The target is a DUF4286 domain-containing protein from Cytophagales.

Target sequence: MILYNETVSVDNTVADEWLQWMKEVHIPTVMETGFFLSNQISRLMHEVANDGTTYAVQYTCRSLDDLEEYQREHASEIDSRHDQRYQGKYVVFRSMLEVVAKDVERK

Starting nanobody, numbered sequentially along its chain: QLQLVESGGGLVQAGGSLRLSCTASGSVLNEGWFRQGPGKEREFVAVINLQTGIQYYVDSVKGRFTISRDNAKNTLYLQMNSLKSEDTAVYYCAALSASDISRIYWGKGTRVTVSS

Here is the predicted structure of the unmutated complex.
């Protein structure tokens, strides 16, 4: 299982609007491609000044092959829509992590 | 804490070249160059994903700028050729740390001035 991580720094002037658009439009669009099992968006707390507001947008994928196919078939168009809307207002770095162990809250 | 130290900025004539360097104090997953021109917002210039080797460039620098890395020196480079007055900016190195993927680290910047 692969964790596809996007670390996004967003200009404070648009961060609240960006977060709503991410939740209502962008993340659903990514999920509708069918390549991801789950997603999570988190905000970096207690951030040092001058960095804007930093978010981690994370998707879980079954395999590296599935993630690579998403990147070939969908990522360019989907990321281009984000860039058209927020060019100059954000920075993103992407990384891939293998999930080697996971423990969940028991109920 | 990851530290990033840029160098190589300066004054150069239009059509000239500069190479910027950014040395990281620790392991990184991604690195890139960003710039802020006078009175402009900070913009993406070039990024390399170190897990995939894939490089991305803003359209205005394609064919003129090359991002590269010396892994032994933990140093990122930006080779800037055919410089234009529009390339005048403070250039910032930024990186995603291997030890904290939720945080972007930034250098203090190096100034590039392209005279016509």
């Amino acid at each position: 299982m692969i964790l596809y991580n996007e670390t996004v720094s967003v200009d404070n002037t648009v961060a609240d609007e960006w977060l709503q658009w991410m939740k209502e439009v962008h993340i659903p669009t990514v999920m509708e491609t069918g390549f991801f099992l789950s997603n999570q968006i988190s905000r970096l707390m207690h951030e040092v000044a001058n960095d804007g507001t930093t978010y981690a947008v994370q998707y879980t994928c079954r395999s590296l092959d599935d993630l690579e196919e998403y990147q070939r078939e969908h990522a360019s168009e989907i990321d281009s829509r984000h860039d058209q809307r927020y060019q100059g207002k954000y920075v993103v770095f992407r990384s891939m992590l293998e999930v080697v162990a996971k423990d969940v809250e028991r109920k | 804490q990851l530290q990033l130290v840029e160098s190589g900025g300066g004054l150069v004539q239009a059509g000239g070249s500069l190479r910027l360097s950014c040395t990281a104090s620790g392991s990184v997953l991604n690195e890139g160059w960003f710039r802020q021109g006078p009175g402009k917002e900070r913009e993406f210039v070039a990024v390399i994903n170190l897990q995939t080797g894939i490089q991305y460039y803003v359209d205005s620098v394609k064919g003129r700028f090359t991002i590269s890395r010396d892994n032994a020196k933990n140093t990122l480079y930006l080779q800037m050729n055919s410089l234009k007055s529009e390339d005048t900016a403070v250039y910032y190195c930024a990186a995603l740390s291997a030890s904290d993927i939720s945080r972007i680290y930034w250098g203090k910047g190096t100034r590039v001035t392209v005279s016509s």

All structures and binding effects here are computed predictions that experiments would have to confirm.

## Trial 1: Position 102

Does changing the binder's serine 102 to tyrosine favour binding or disfavour it?

Prediction: It favours binding, and this variant becomes the parent, the design on which further substitutions are made. Serine only grazes target Thr7, Leu44 and Thr54. Tyrosine rests against target Ala56 and hydrogen bonds to Gln58, so its reach and polar tip probably explain the gain. Elsewhere, binder Thr52 meets target Met96, while binder Ile101 and Arg103 lose touch with target Asn5 and Leu44, respectively.

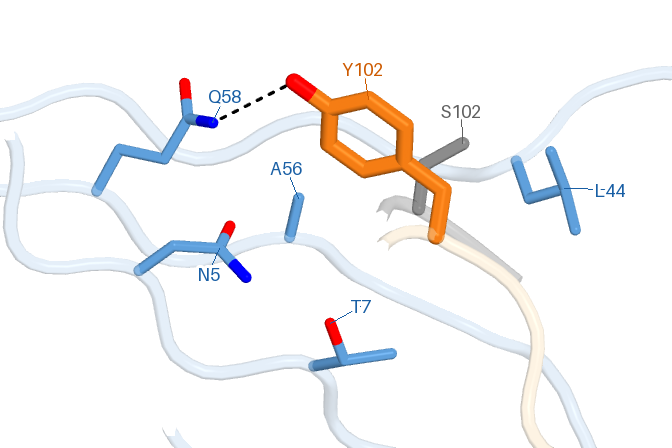
Binder serine 102 (gray) changes to tyrosine (orange), with target residues including Ala56 and Gln58 in blue. Throughout, dashed lines are the polar contacts of just the one model drawn; some don't hold up in repeat predictions, and the text doesn't count them.

## Trial 2: Position 32

After changing the binder's glycine 32 to valine, does binding go down?

Prediction: Yes, it goes down. Valine presses against target Phe93, which glycine hardly reaches, but binder Phe34 loses its contact with that ring. Binder Ile101 gains contact with target Asn5, and binder Ile104 with target Ser9. The added bulk may disturb a better arrangement around Phe93.

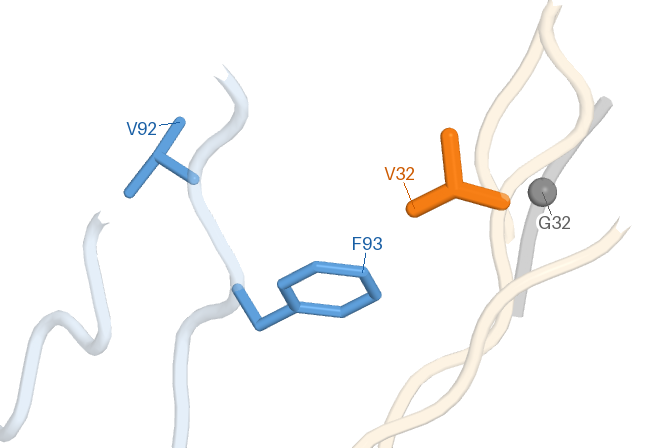
Binder glycine 32 changes to valine beside target Val92 and Phe93.

## Trial 3: Position 49

True or false: changing the binder's asparagine 49 to tyrosine makes it bind less tightly than the parent.

Prediction: False; binding is roughly equal, and the parent is kept. Asparagine hydrogen bonds to the backbone of target Arg94, whereas tyrosine lies against that residue without the bond. Binder Gln51 also loses contact with target Ser95. The new packing seems to offset these losses.

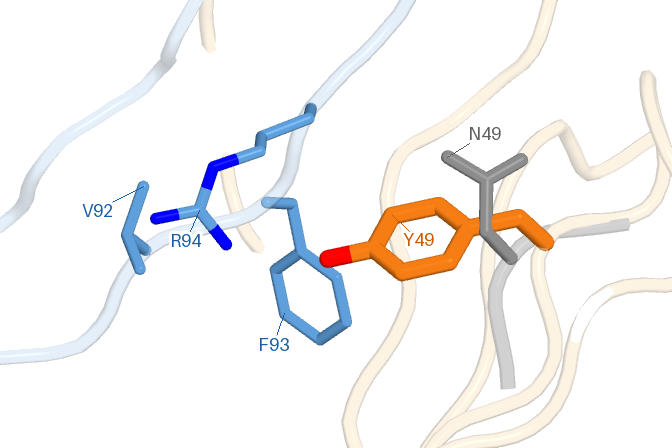
Binder asparagine 49 changes to tyrosine near target Val92, Phe93 and Arg94.

## Trial 4: Position 102

Is binding diminished by changing the binder's tyrosine 102 to threonine?

Prediction: Yes, it is diminished. Threonine only skims target Ala56 and appears too short to hydrogen bond to Gln58. Binder Thr52 also parts from target Met96, although binder Ile101 regains target Asn5.

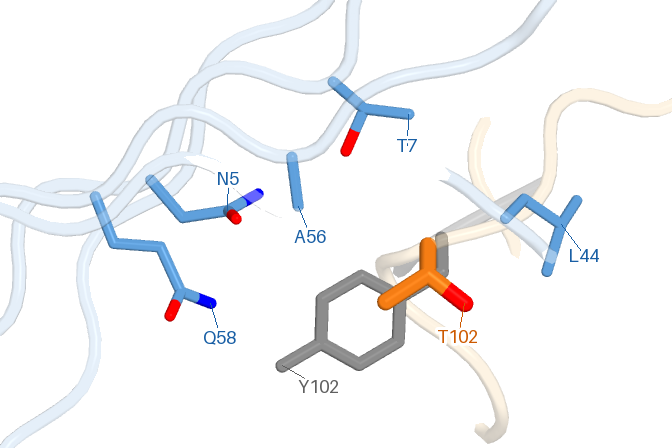
Binder tyrosine 102 changes to threonine, shown with target Thr7, Ala56 and Gln58.

## Trial 5: Position 49

Imagine a binder that differs from the parent only by asparagine 49 to aspartate. How does its affinity compare?

Prediction: Its affinity is lower. The hydrogen bond to the backbone of target Arg94 disappears, leaving little contact. Aspartate resembles asparagine in size but lacks its amide hydrogens, so it probably cannot donate the same bond.

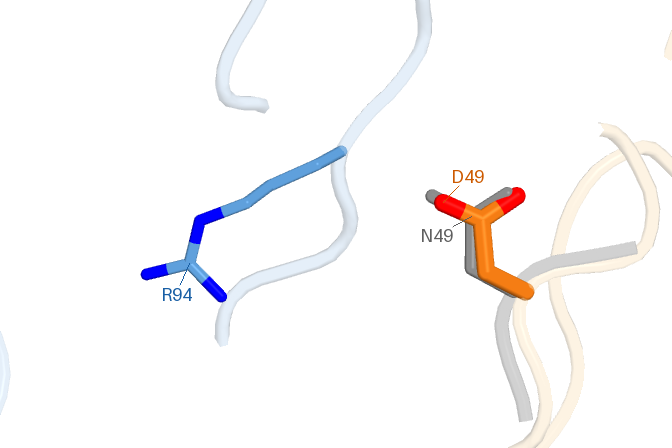
Binder asparagine 49 changes to aspartate beside target Arg94.

## Trial 6: Position 30

Does changing the binder's asparagine 30 to tryptophan favour binding or disfavour it?

Prediction: It strongly disfavours binding. Asparagine sits against target Phe93 and hydrogen bonds to the backbone of Arg94. The tryptophan variant cannot be placed reliably, so its contacts are unknown, but the large indole may simply not fit.

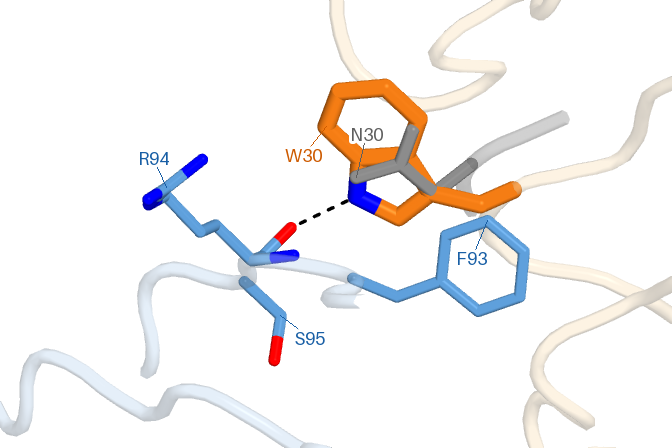
Binder asparagine 30 changes to tryptophan, shown with target Phe93, Arg94 and Ser95.

## Trial 7: Position 102

After changing the binder's tyrosine 102 to asparagine, does binding go down?

Prediction: Yes, it goes down. Asparagine merely brushes target Ala56 and makes no bond to Gln58. Binder Arg103 recovers target Leu44, but binder Thr52 loses target Met96. A polar group seems insufficient without tyrosine's reach.

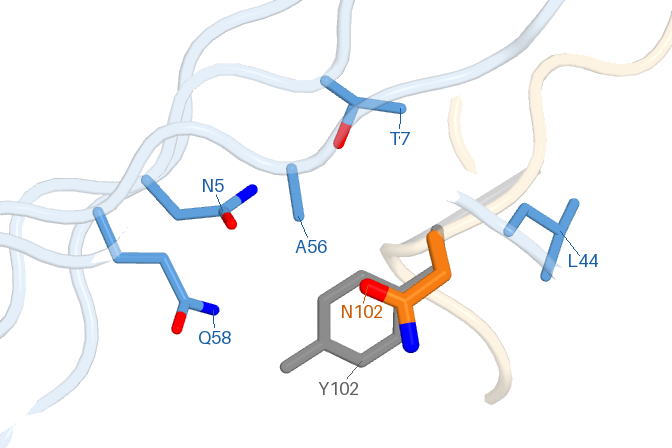
Binder tyrosine 102 changes to asparagine, shown with target Leu44, Ala56 and Gln58.

## Trial 8: Position 102

True or false: changing the binder's tyrosine 102 to arginine makes it bind less tightly than the parent.

Prediction: True, it binds far less tightly. Arginine reaches target Ala56 but lacks the bond to Gln58. Binder Thr52 loses target Met96, while binder Ile101 and Arg103 regain target Asn5 and Leu44. Length alone appears inadequate, and partly burying a charge may explain why arginine fares worse than the short residues.

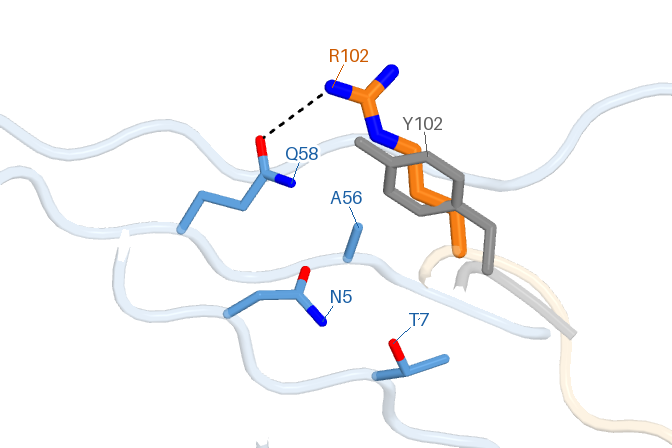
Binder tyrosine 102 changes to arginine near target Ala56 and Gln58.

## Trial 9: Position 104

Is binding diminished by changing the binder's isoleucine 104 to methionine?

Prediction: Yes, it is diminished. Methionine keeps isoleucine's contacts with target Thr7, Val91 and Phe93 and adds Val8, Ser9 and Val92, while binder Arg103 picks up target Leu44. These contacts do not explain the loss. Holding a flexible methionine still may cost more than its wider reach returns.

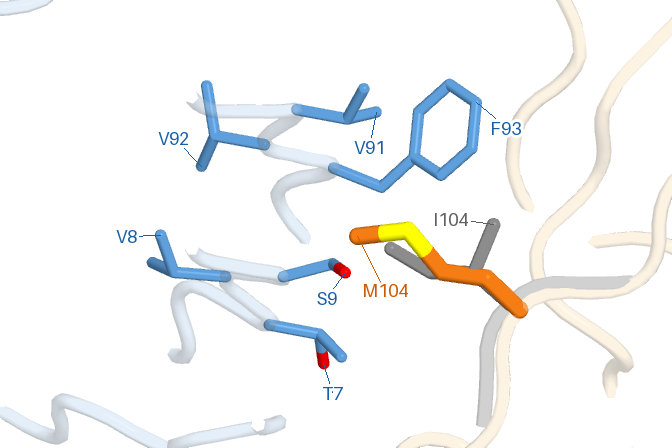
Binder isoleucine 104 changes to methionine near target Thr7, Ser9, Val91 and Phe93.

## Trial 10: Position 104

Imagine a binder that differs from the parent only by isoleucine 104 to asparagine. How does its affinity compare?

Prediction: Its affinity is much lower. No dependable bound structure emerges for this variant. Isoleucine covers a largely nonpolar patch at target Thr7, Val91 and Phe93, where an amide would probably shed water without finding good replacement partners.

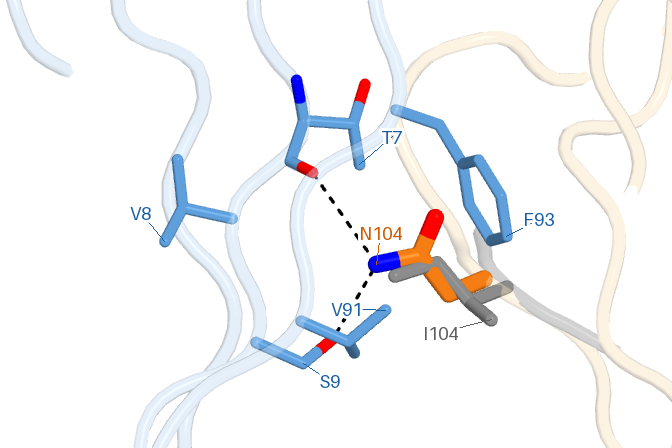
Binder isoleucine 104 changes to asparagine, shown with target Thr7, Val91 and Phe93.

## Trial 11: Position 101

Does changing the binder's isoleucine 101 to serine favour binding or disfavour it?

Prediction: It strongly disfavours binding. The residue's backbone still hydrogen bonds to target Thr7, but the small polar side chain loses target Leu97. This suggests that the hydrophobic contact matters greatly.

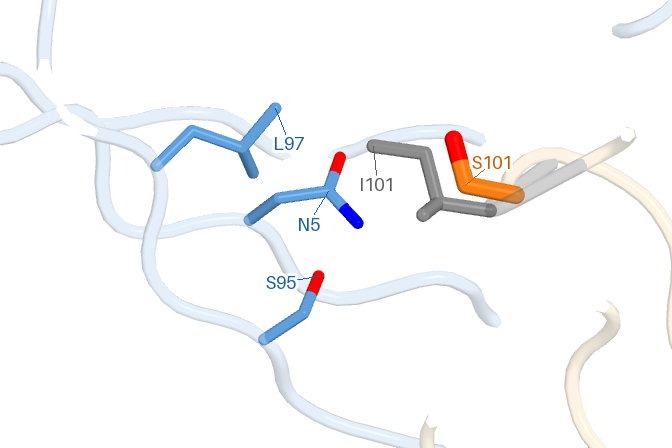
Binder isoleucine 101 changes to serine, shown with target Asn5, Ser95 and Leu97.

## Trial 12: Position 30

After changing the binder's asparagine 30 to alanine, does binding go down?

Prediction: No, it goes up, and Ala30 joins Tyr102 in the new parent. Alanine stays against target Phe93 but gives up the hydrogen bond to the Arg94 backbone. No new contact accounts for the gain. Perhaps that bond does not repay the cost of burying an amide, and a methyl group suits the ring better.

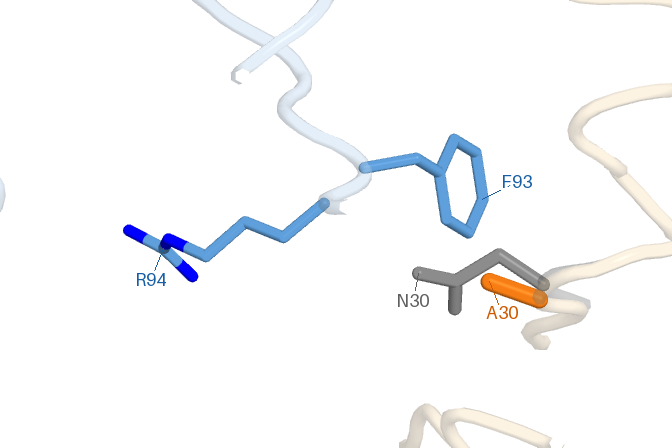
Binder asparagine 30 changes to alanine beside target Phe93 and Arg94.

## Trial 13: Position 96

True or false: changing the binder's leucine 96 to tryptophan makes it bind less tightly than the parent.

Prediction: True, it binds far less tightly. Leucine nestles against target Thr7 and Phe93, while the variant's placement is too uncertain to interpret. Both side chains are hydrophobic, so size or shape is the likelier problem.

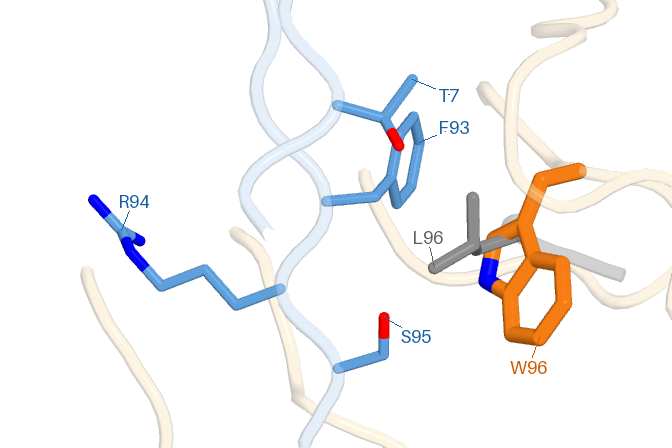
Binder leucine 96 changes to tryptophan, shown with target Thr7 and Phe93.

## Trial 14: Position 102

Is binding diminished by changing the binder's tyrosine 102 to serine?

Prediction: Yes, it is diminished. Serine forfeits the contact with target Ala56 and the bond to Gln58, leaving only glancing contact with Thr7, Leu44 and Thr54. Tyrosine's predicted advantage therefore persists alongside binder Ala30.

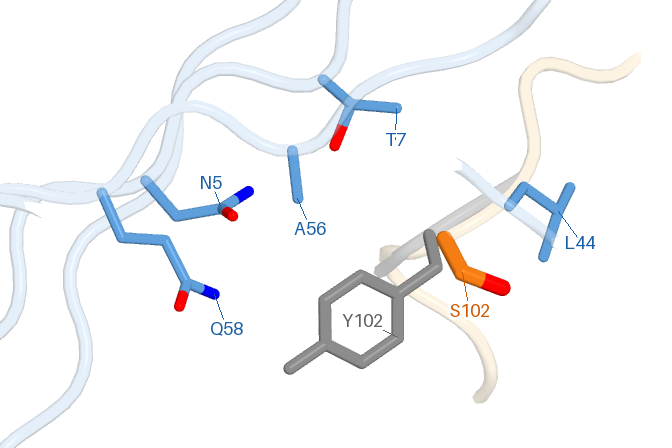
Binder tyrosine 102 changes to serine, shown with target Thr7, Leu44, Ala56 and Gln58.

## Trial 15: Position 47

Imagine a binder that differs from the parent only by valine 47 to isoleucine. How does its affinity compare?

Prediction: Its affinity is roughly unchanged, and the parent keeps valine. Both branched hydrophobic side chains lean on target Phe93, so the extra carbon seems tolerated without adding anything useful.

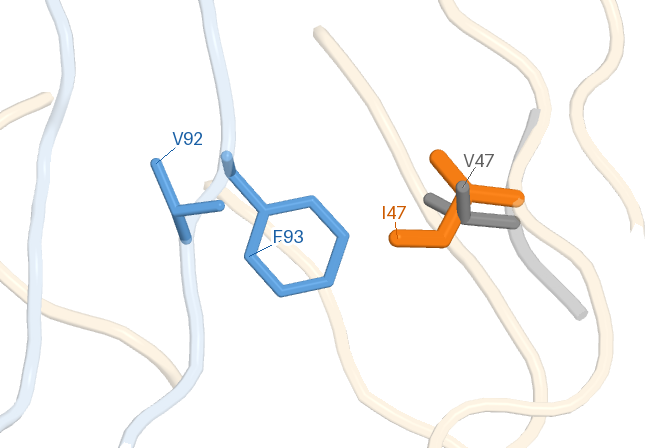
Binder valine 47 changes to isoleucine near target Val92 and Phe93.

## Trial 16: Position 95

Does changing the binder's alanine 95 to isoleucine favour binding or disfavour it?

Prediction: It disfavours binding. Either residue has only marginal contact with target Phe93, so the interface offers no explanation. The larger side chain might strain the nanobody's own structure.

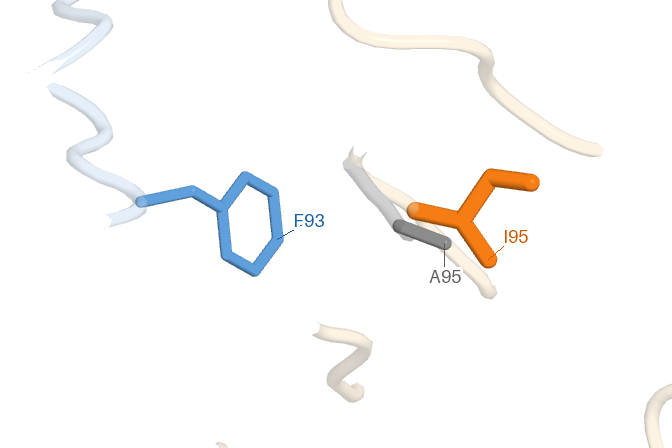
Binder alanine 95 changes to isoleucine, shown with target Phe93.

## Trial 17: Position 101

After changing the binder's isoleucine 101 to proline, does binding go down?

Prediction: Yes, it drops sharply. Like serine, proline keeps the backbone hydrogen bond to target Thr7 but loses Leu97. Its ring is nonpolar, yet it probably lacks isoleucine's reach and may also constrain the loop.

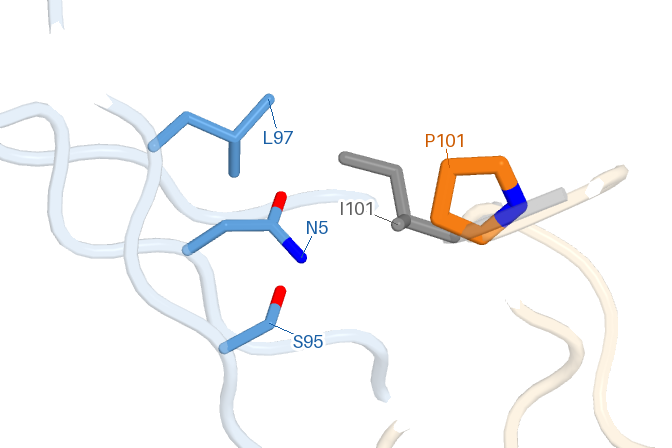
Binder isoleucine 101 changes to proline, shown with target Asn5, Ser95 and Leu97.

## Trial 18: Position 49

True or false: changing the binder's asparagine 49 to tyrosine makes it bind less tightly than the current parent.

Prediction: False; it binds more tightly and becomes the parent. Tyrosine now preserves the hydrogen bond to the target Arg94 backbone while lying against both Phe93 and Arg94. Binder Glu41 gains target Gly88, and binder Gln51 again loses target Ser95. The same substitution is about neutral in trial 3, where the only difference is binder Asn30, so the smaller Ala30 may give tyrosine room to settle.

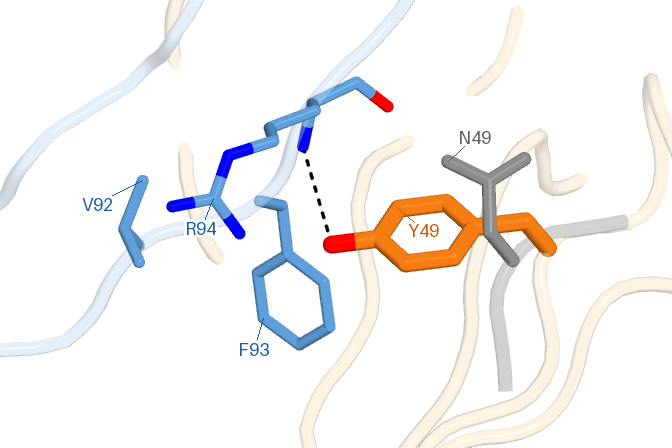
Binder asparagine 49 changes to tyrosine beside target Val92, Phe93 and Arg94.

## What this target wants

The best design combines serine 102 to tyrosine, asparagine 30 to alanine and asparagine 49 to tyrosine. It is predicted to bind far better than the starting nanobody, with a confidently modelled interface.

Final sequence: QLQLVESGGGLVQAGGSLRLSCTASGSVLAEGWFRQGPGKEREFVAVIYLQTGIQYYVDSVKGRFTISRDNAKNTLYLQMNSLKSEDTAVYYCAALSASDIYRIYWGKGTRVTVSS

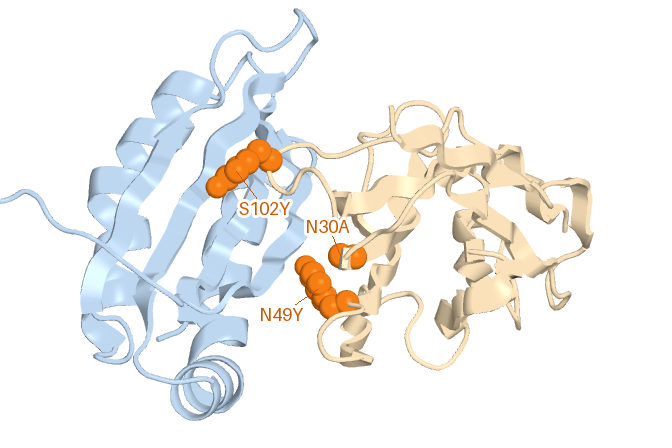
The final complex shows the target in pale blue and the binder in pale orange, with binder Ala30, Tyr49 and Tyr102 as orange spheres.

The predictions favour a close, largely hydrophobic fit over the target's strands. Target Phe93 is central, surrounded by binder Ala30, Phe34, Val47, Tyr49, Ala94, Leu96 and Ile104. Small alanine at 30 pairs well with tyrosine at 49, valine or isoleucine serves at 47, and branched nonpolar side chains suit 96 and 104.

Beyond this cluster, the predictions favour isoleucine at binder position 101 to reach target Leu97, and tyrosine at 102 to meet target Ala56 and hydrogen bond to Gln58. Binder Glu41 forms a salt bridge with target Lys89, binder Gln51 and Thr52 engage target Met96, and binder Trp106 covers target Val91, although no trial tests these positions.

On the binder, the predictions discourage tryptophan at 30 or 96, added bulk at 32 or 95, aspartate at 49, serine or proline at 101, short polar residues or arginine at 102, and asparagine or methionine at 104. More contacts do not guarantee better predicted binding, and a neutral substitution can be worth revisiting once a nearby residue changes.